The target is Protease II from Gammaproteobacteria, or possibly one domain of it, with this sequence: MEELIPPRENIMLEGFTLFTDWLVVEERQRGLTSLRQINRKTREVIGIAFDDPAYVTWIAYNPEPETARLRYGYSSMTTPDTLFELDMDTGERRVLKQTEVPGFMRRITAVNTCG

The binder is an antibody Fv that starts as: VH: EVQLQQSGAELVKPGASVKLSCTASGFIFTYNNMHWVKQRPEQGLEWIGRIIIRKGKIKYDPKFQGKATITADTSSNTAYLQLSSLTSEDTAVYYCARSIHTAYWGQGTTLTVSS VL: DIVLTQSQKFMSTSVGDRVSVTCKASQNLYASLAWYQQKPGQSPKALIYSTRLRNSGVPDRFTGSGSGTDFTLTISNVQSEDLAEYFCQQSAEAPYTFGGGTKLEIK

The two are predicted to dock like this:
Amino acid sequence: MEELIPPRENIMLEGFTLFTDWLVVEERQRGLTSLRQINRKTREVIGIAFDDPAYVTWIAYNPEPETARLRYGYSSMTTPDTLFELDMDTGERRVLKQTEVPGFMRRITAVNTCG
Amino acid sequence: EVQLQQSGAELVKPGASVKLSCTASGFIFTYNNMHWVKQRPEQGLEWIGRIIIRKGKIKYDPKFQGKATITADTSSNTAYLQLSSLTSEDTAVYYCARSIHTAYWGQGTTLTVSS
Amino acid sequence: DIVLTQSQKFMSTSVGDRVSVTCKASQNLYASLAWYQQKPGQSPKALIYSTRLRNSGVPDRFTGSGSGTDFTLTISNVQSEDLAEYFCQQSAEAPYTFGGGTKLEIK
């Protein structure tokens, strides 16, 4: 199980979420977080990047494993907390919510199947 | 080795149809998207459409609706672009490209429509 | 349709220089912007996706940056083989349109 995402130098695995066709991983390196989508069949790795070199990103609540749509969060010094939806099959993104509301936004790591 | 091998140059008359092919090797064809792009010297690059192969979902630029038909054959690992009712405006180089971020492009097929 | 404008049609530079190619979008792309290099007689080659992520095999002297509607491809330590046309493309919404291109010449 731990070897689904082999360790890399100076990069900490913070969490993951498994979808039917995609594995999404949240990683931390030197205080910065990043997200990657990994095709479960081909093992192709596609990064999810943002404009600002100093940012925080996280996997949001994704209860449905039979989708290609990833909900994830992003914030930076110039962008308030923003909830995105990414179509992992096309790369298209849209904003679901953009607020500085202190409201509840939790990091969800869900394992629907163990591949 | 990832390769996209496109069919050879075509010289066709106005009013005819042509079917261009793009054969994939070195990756799992079914788990990819295939894009088609038209290039003319003075008009640059134009996205025609793409197919999400495993789902059979096709999206076209409205400009190419009715002109272009995108298909894929998973048994031969080949994507196709059919162009109908050819005119001189269809004279161009046509590329196939795979993946969400179009990381790999075929060598291109030159289509010349001439009386 | 999202319009991408590369206002610099031509740029000239020298080996070892630093050059920046710009791309402006008609609406927010949410980082869904890619850069391509096309050398004469060749098909396009993907350099950058998602604004700043380098494709495999692309030298680290190619960097992408930008946000919202304004994007930049920077080539540091320009080499003679960088003689090419550079295009941006958006993937925020179909049709996935391209910029008009910027031709980079090496003196």
């Amino acid at each position: 199980m731990e070897e689904l995402i082999p360790p890399r130098e100076n990069i900490m695995l913070e969490g993951f979420t498994l979808f039917t066709d995609w594995l999404v991983v949240e990683e931390r390196q030197r205080g910065l977080t990043s997200l990657r989508q990994i095709n479960r069949k081909t093992r192709e790795v596609i990064g999810i990047a943002f404009d600002d070199p100093a940012y925080v990103t996280w996997i949001a609540y994704n209860p449905e494993p039979e989708t290609a749509r990833l909900r994830y969060g992003y914030s930076s010094m110039t962008t308030p907390d923003t909830l995105f939806e990414l179509d992992m099959d096309t790369g298209e993104r849209r904003v679901l919510k953009q607020t500085e509301v202190p409201g509840f936004m939790r990091r969800i790591t869900a394992v629907n199947t163990c591949g | 080795e990832v390769q996209l091998q496109q069919s050879g140059a075509e010289l066709v008359k106005p009013g005819a149809s042509v079917k261009l092919s793009c054969t994939a090797s070195g990756f799992i064809f079914t788990y990819n998207n295939m894009h088609w792009v038209k290039q003319r010297p003075e008009q640059g690059l134009e996205w025609i459409g793409r197919i999400i192969i495993r789902k059979g979902k096709i999206k076209y630029d409205p400009k190419f609706q009715g002109k272009a038909t995108i298909t894929a054959d998973t048994s031969s690992n080949t994507a196709y672009l059919q162009l109908s009712s050819l005119t001189s405006e269809d004279t161009a180089v046509y590329y196939c490209a795979r993946s969400i971020h179009t990381a790999y492009w075929g060598q291109g097929t030159t289509l010349t429509v001439s009386s | 349709d999202i319009v991408l404008t590369q206002s610099q049609k031509f740029m000239s530079t020298s080996v070892g220089d630093r050059v920046s190619v710009t791309c402006k979008a008609s609406q927010n792309l949410y980082a869904s912007l890619a850069w391509y290099q096309q050398k004469p007689g060749q098909s396009p080659k993907a350099l950058i996706y998602s604004t700043r992520l380098r494709n495999s095999g692309v030298p680290d002297r190619f960097t992408g940056s930008g946000s919202g509607t304004d994007f930049t491809l920077t080539i540091s330590n320009v080499q003679s083989e960088d003689l090419a046309e550079y295009f941006c493309q958006q993937s925020a919404e179909a049709p996935y349109t391209f910029g008009g291109g910027t031709k980079l010449e090496i003196k």

The site spans target strands and loops, mixing nonpolar residues (W22, I46, F50, F84) with acidic ones (D21, E44, D51, D89, E92) and the basic K41 and R93. Numbering is sequential along each chain; antibody residues are marked VH or VL, and unmarked residues belong to the target. All structures and binding effects here come from computer models, and none is measured. Each mutant is compared with the parent, the best design so far.

The first mutant changes VL: Y to H at position 30, A to S at 31, A to L at 92 and E to Q at 93. Predicted affinity increases, and this becomes the parent. In CDR-L1, VL S31 turns a glancing contact into packing on F50 and hydrogen bonds with D51 and the F50 backbone, a suitable setting for a small hydroxyl group. VL L92 now packs on R93, while VL H30 keeps F84. No single mutation can be credited.

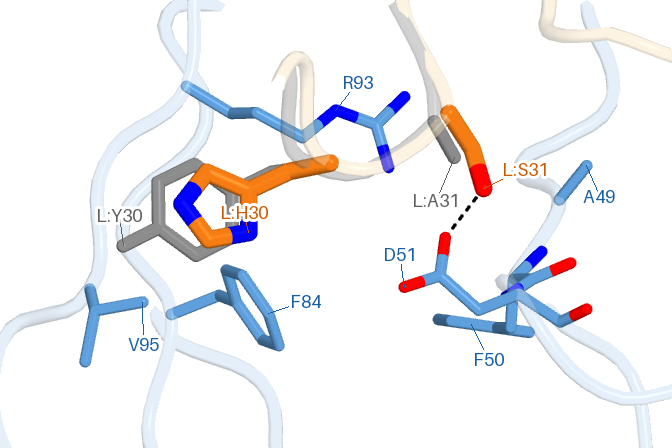
VL A31 to S and Y30 to H near F50, D51 and F84, with old side chains gray, new ones orange and target residues blue. These views use one predicted model apiece and draw its polar contacts as dashes; only those that persist from model to model count as bonds in the text.

Combining R to P at VH position 54, S to A at VH 99 and S to E at VL 31 is predicted to weaken binding greatly. No reliable complex emerges, so explanations rest on the parent. There, VH R54 forms salt bridges with D21 and D89, and VH S99 hydrogen-bonds to E44. Neither replacement can do the same, and VL E31 might repel D51.

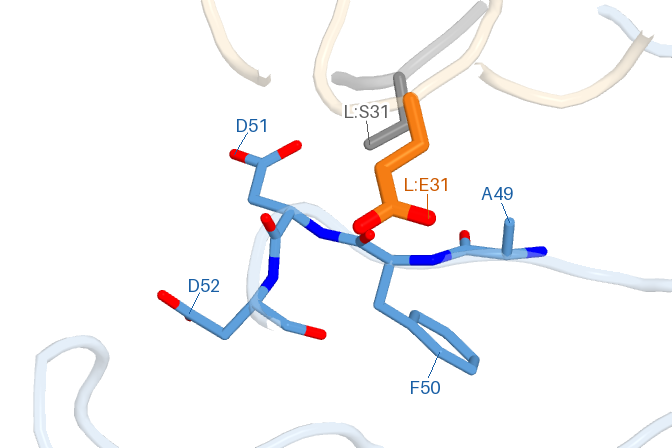
VL S31 to E, overlaid on the parent's pose beside F50, D51 and D52.

The next mutant has I to P at VH position 52, with H to Y at VL 30, S to T at VL 31 and S to R at VL 32. Predicted affinity falls sharply, and the binding orientation is uncertain. VL S32 hydrogen-bonds to R93 in the parent, so arginine could bring like charges together. Proline may also distort CDR-H2.

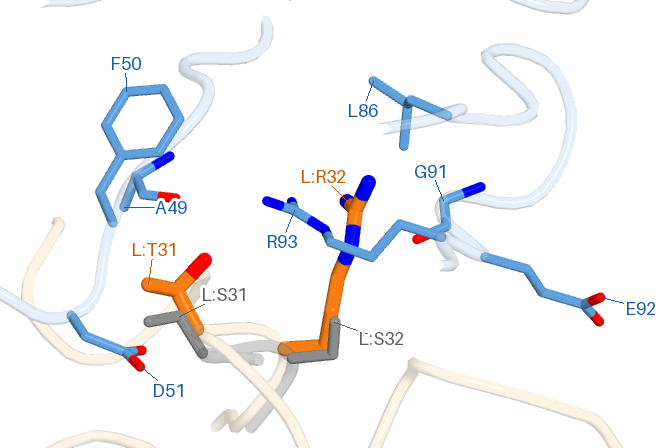
VL S31 to T and S32 to R, placed on the parent's pose near D51 and R93.

With N to D at VH position 33, I to S at VH 100 and R to L at VL 52, the predicted effect is strongly negative. The mutant cannot be placed with confidence. Serine probably cannot replace the packing of VH I100 against W22, I46, D89 and T90. The other mutations replace residues that hydrogen-bond to target backbone, VH N33 at D89 and VL R52 at F50 and D51.

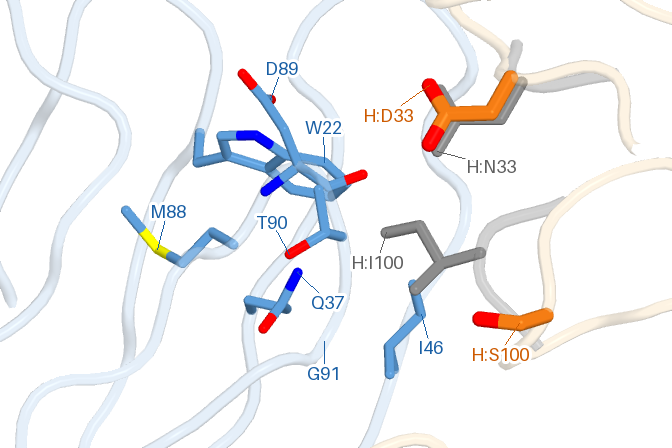
VH I100 to S and N33 to D, overlaid on the parent's pose near W22, I46 and D89.

Changing R to S at VH position 50 and Y to S at VL 96 is expected to reduce affinity severely. In the parent, VH R50 only grazes T90, whereas VL Y96 packs against E92 and hydrogen-bonds to it. Serine may be too short to reach, although no dependable structure is available to check.

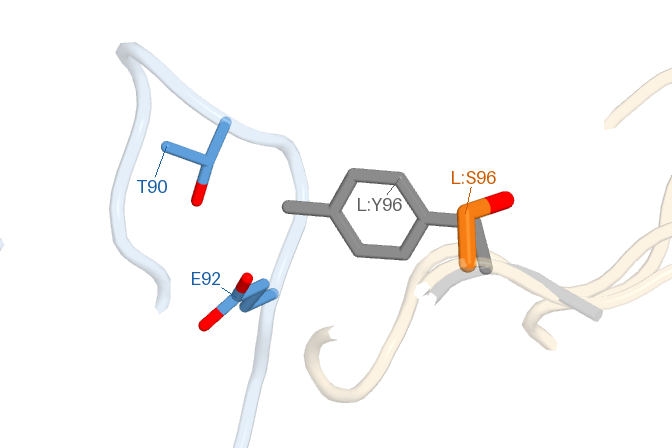
VL Y96 to S, set on the parent's pose beside T90 and E92.

Two VH mutations, Y to E at position 31 and T to I at 102, are predicted to strengthen binding, and both are carried forward. VH Y31 simply lay against K41. VH E31 forms a salt bridge with it, hydrogen-bonds to N39 and also packs on T42. VH I102 makes no steady contact, while VH R50 gains a salt bridge with E92. Charge pairing plausibly explains the gain, though the mutations are not tested separately.

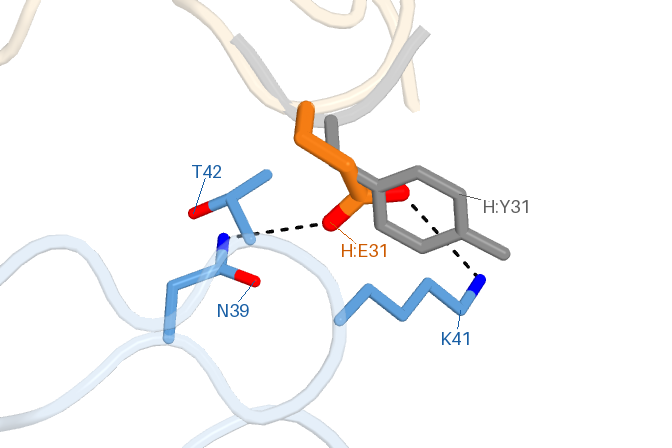
VH Y31 to E beside N39, K41 and T42.

Predicted affinity is about the same with S to G at VH position 99, H to Y at VL 30, S to A at VL 31 and L to V at VL 92, so the parent stays. VH G99 loses the hydrogen bond to E44. However, VL A31 still packs on F50, VL V92 still meets R93, and VL Y30 adds a backbone hydrogen bond to R93. Losses and gains may balance.

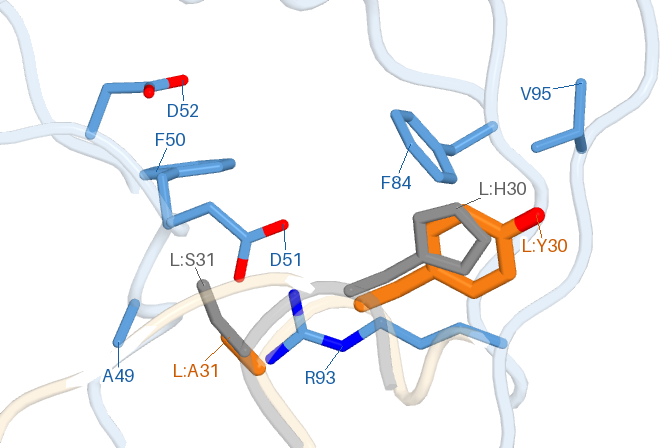
VL H30 to Y and S31 to A near F50, D51, F84 and V95.

A mutant with R to L at VH position 98, S to D at VL 31, S to Q at VL 50 and A to T at VL 94 is predicted to weaken binding. The salt bridge from VH R98 to E44 disappears. VL D31 loses the serine's hydrogen bonds and puts a negative charge near D51. A new hydrogen bond from VL Q50 to the G47 backbone apparently does not compensate.

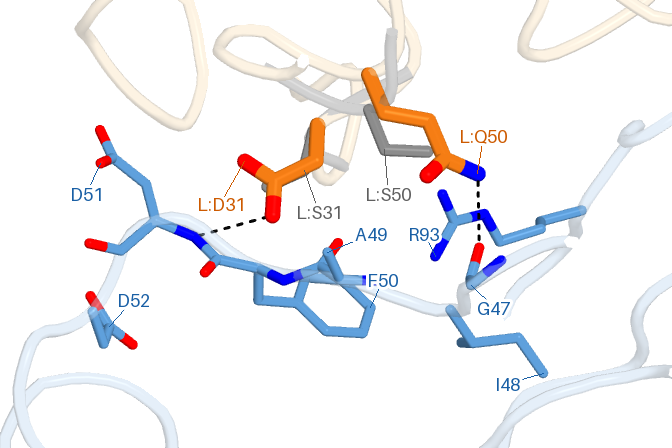
VL S31 to D and S50 to Q near G47, F50 and D51.

Mutating T to S at VH position 30 and S to N at VL 91 leaves predicted affinity essentially unchanged, and neither is kept. The VH position has no steady contact before or after, and VL N91 merely brushes T90, G91 and E92.

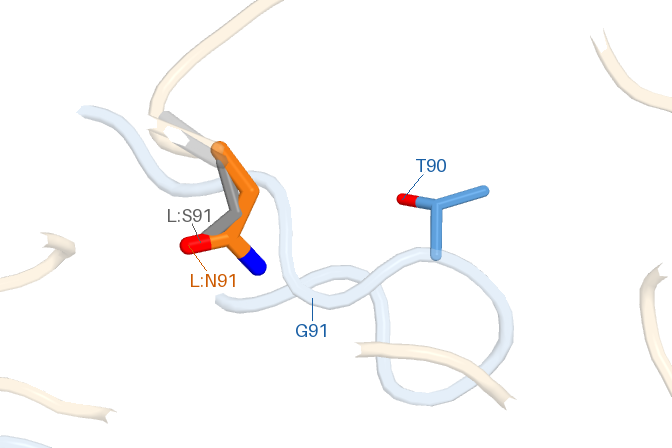
VL S91 to N beside T90 and G91.

In VH, E to N at position 31, N to L at 33 and S to N at 99 together have a negative predicted effect. The K41 salt bridge goes, along with hydrogen bonds to N39, E44 and the D89 backbone. VH R50 and VH R54 also lose salt bridges with E92 and D89, respectively. New packing of VH L33 on T90 seems a poor exchange for this polar network.

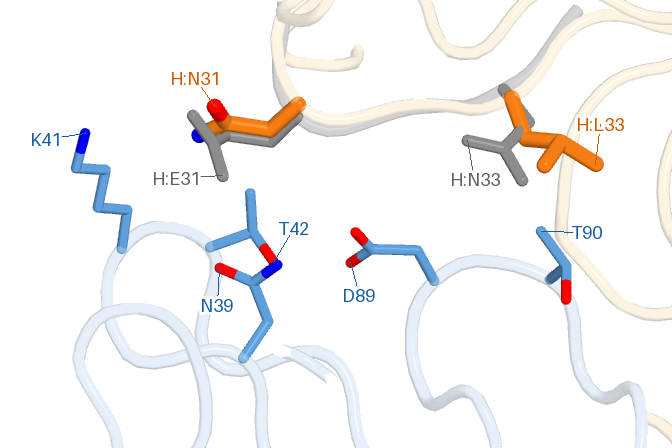
VH E31 to N and N33 to L near N39, K41, D89 and T90.

For N to H at VL position 55 with A to S at VL 94, the predicted effect is neutral, and the parent is retained. The first position makes no lasting contact, and the second only skims E92 with either side chain.

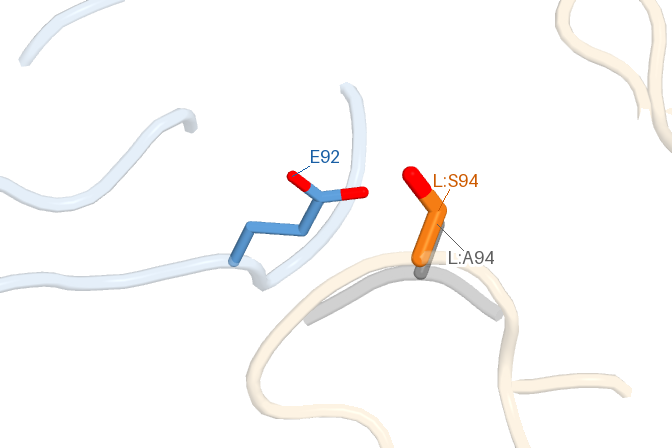
VL A94 to S beside E92.

Introducing I to F at VH position 28, I to A at VH 52 and L to I at VL 53 is expected to reduce affinity greatly. No trustworthy pose results. In the parent, VH I28 rests on T42, VL L53 rests on G47, and VH I52 lightly touches D89 and T90. Side-chain shape may matter, but these modest contacts do not explain so large a loss.

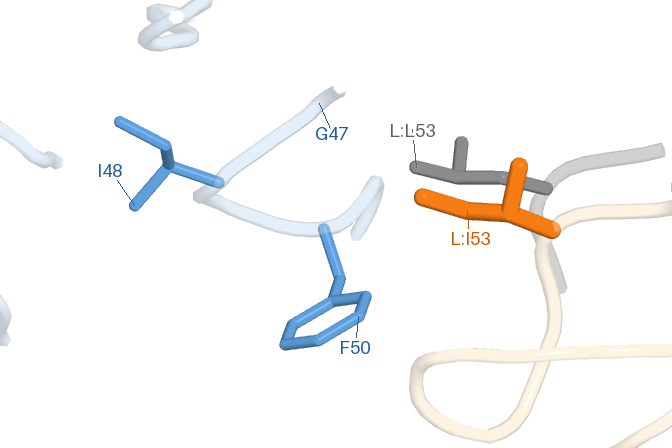
VL L53 to I near G47, I48 and F50.

Another mutant combines S to G at VH position 99, I to V at VH 100 and S to N at VL 91. It is expected to enhance affinity and becomes the parent. The smaller VH V100 preserves packing on W22, I46, D89 and T90, VH G99 gives up E44, and VL N91 remains peripheral. VL H30 shifts from V95 to R93, and VL L92 loses a backbone hydrogen bond. These contacts do not account for the gain. CDR-H3 may fit more comfortably, but the glycine and asparagine each appeared in neutral mutants, and valine is never tested alone.

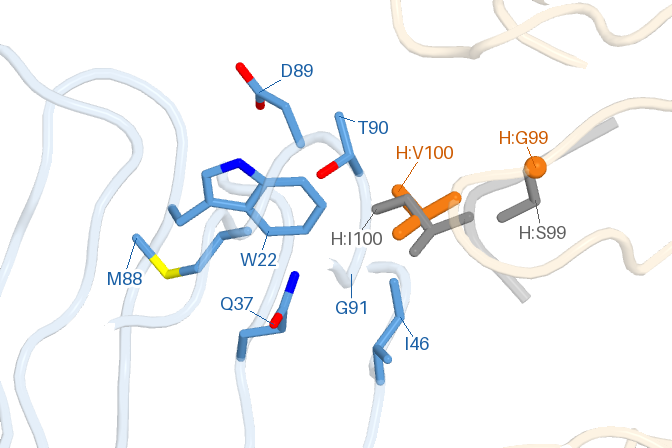
VH I100 to V and S99 to G near W22, I46, D89 and T90.

Predicted affinity decreases with R to H at VH position 50, K to Y at VH 55, Y to R at VL 49 and Y to H at VL 96. VH Y55 trades a D89 salt bridge for a hydrogen bond to D21. In the framework, VL R49 loses the tyrosine's packing on I46 and hydrogen bond to the G47 backbone. These losses may dominate, even though VL H96 preserves the E92 contacts and VH K59 gains a salt bridge there.

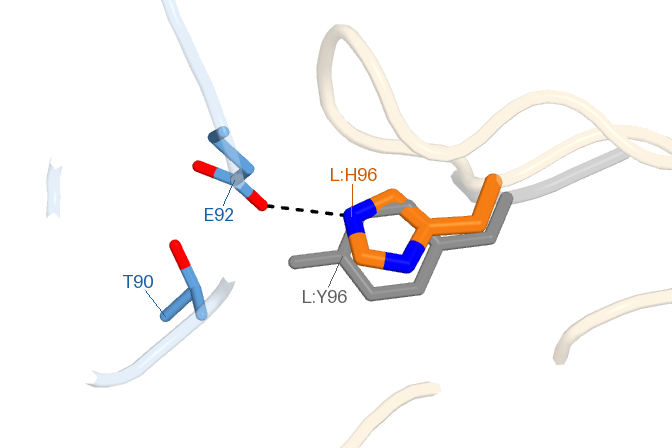
VL Y96 to H beside T90 and E92.

Together, N to L at VH position 33, S to T at VL 32 and L to D at VL 92 are predicted to weaken binding. VH L33 again exchanges its D89 backbone hydrogen bond for packing on T90. VL T32 touches R93 without the serine's hydrogen bond. VL D92 loses the leucine's packing on R93 and, despite its opposite charge, forms no salt bridge.

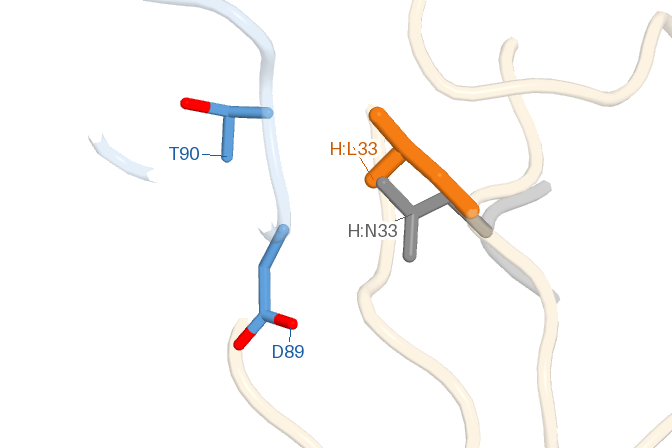
VH N33 to L beside D89 and T90.

With V to N at VH position 100, S to W at VL 50, N to Y at VL 91 and Q to K at VL 93, the predicted effect is negative. VH N100 retains only T90, suggesting that a polar amide suits W22 and I46 poorly. VL W50 adds packing on A49, F50 and R93, but VL H30 and VL S32 lose their R93 contacts, and VL Y49 leaves I46.

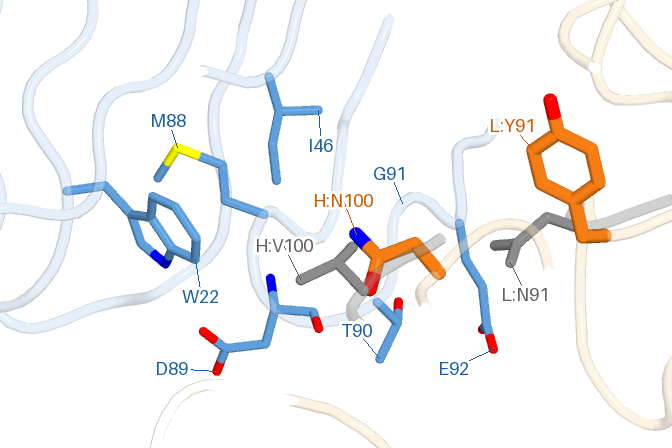
VH V100 to N and VL N91 to Y near W22, I46, T90 and E92.

The best design, predicted to bind far more strongly than the start, carries VH E31, G99, V100 and I102 with VL H30, S31, N91, L92 and Q93. Its interface is modelled with confidence, and its sequence is: VH: EVQLQQSGAELVKPGASVKLSCTASGFIFTENNMHWVKQRPEQGLEWIGRIIIRKGKIKYDPKFQGKATITADTSSNTAYLQLSSLTSEDTAVYYCARGVHIAYWGQGTTLTVSS VL: DIVLTQSQKFMSTSVGDRVSVTCKASQNLHSSLAWYQQKPGQSPKALIYSTRLRNSGVPDRFTGSGSGTDFTLTISNVQSEDLAEYFCQQNLQAPYTFGGGTKLEIK

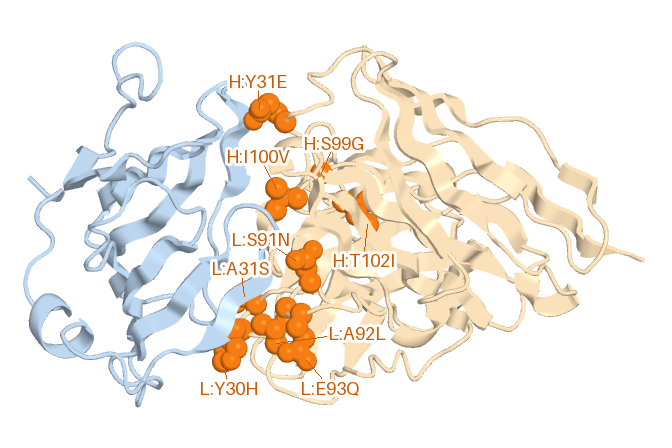
The whole final complex, with the target pale blue, the binder pale orange and side chains that differ from the start as orange spheres.

The predictions favor a branched nonpolar residue at VH 100 against W22 and I46, supported by complementary charges: glutamate at VH 31 for K41, and basic residues at VH 54 and 55 for the acidic pair D21 and D89. They also favor hydrogen bonds to target backbone from VH N33, VL S31, VL Y49 and VL R52. Around R93, the preferred arrangement is a hydrogen bond from VL S32 with packing from VL H30 and VL L92, while a hydrogen-bonding ring at VL 96 meets E92.

Because every mutant combines mutations, the cautions are inferences. The predictions argue against polar residues at VH 100, acidic residues at VL 31 or 92, leucine at VH 33 and proline in CDR-H2, and against gaining new packing at the cost of established salt bridges and hydrogen bonds.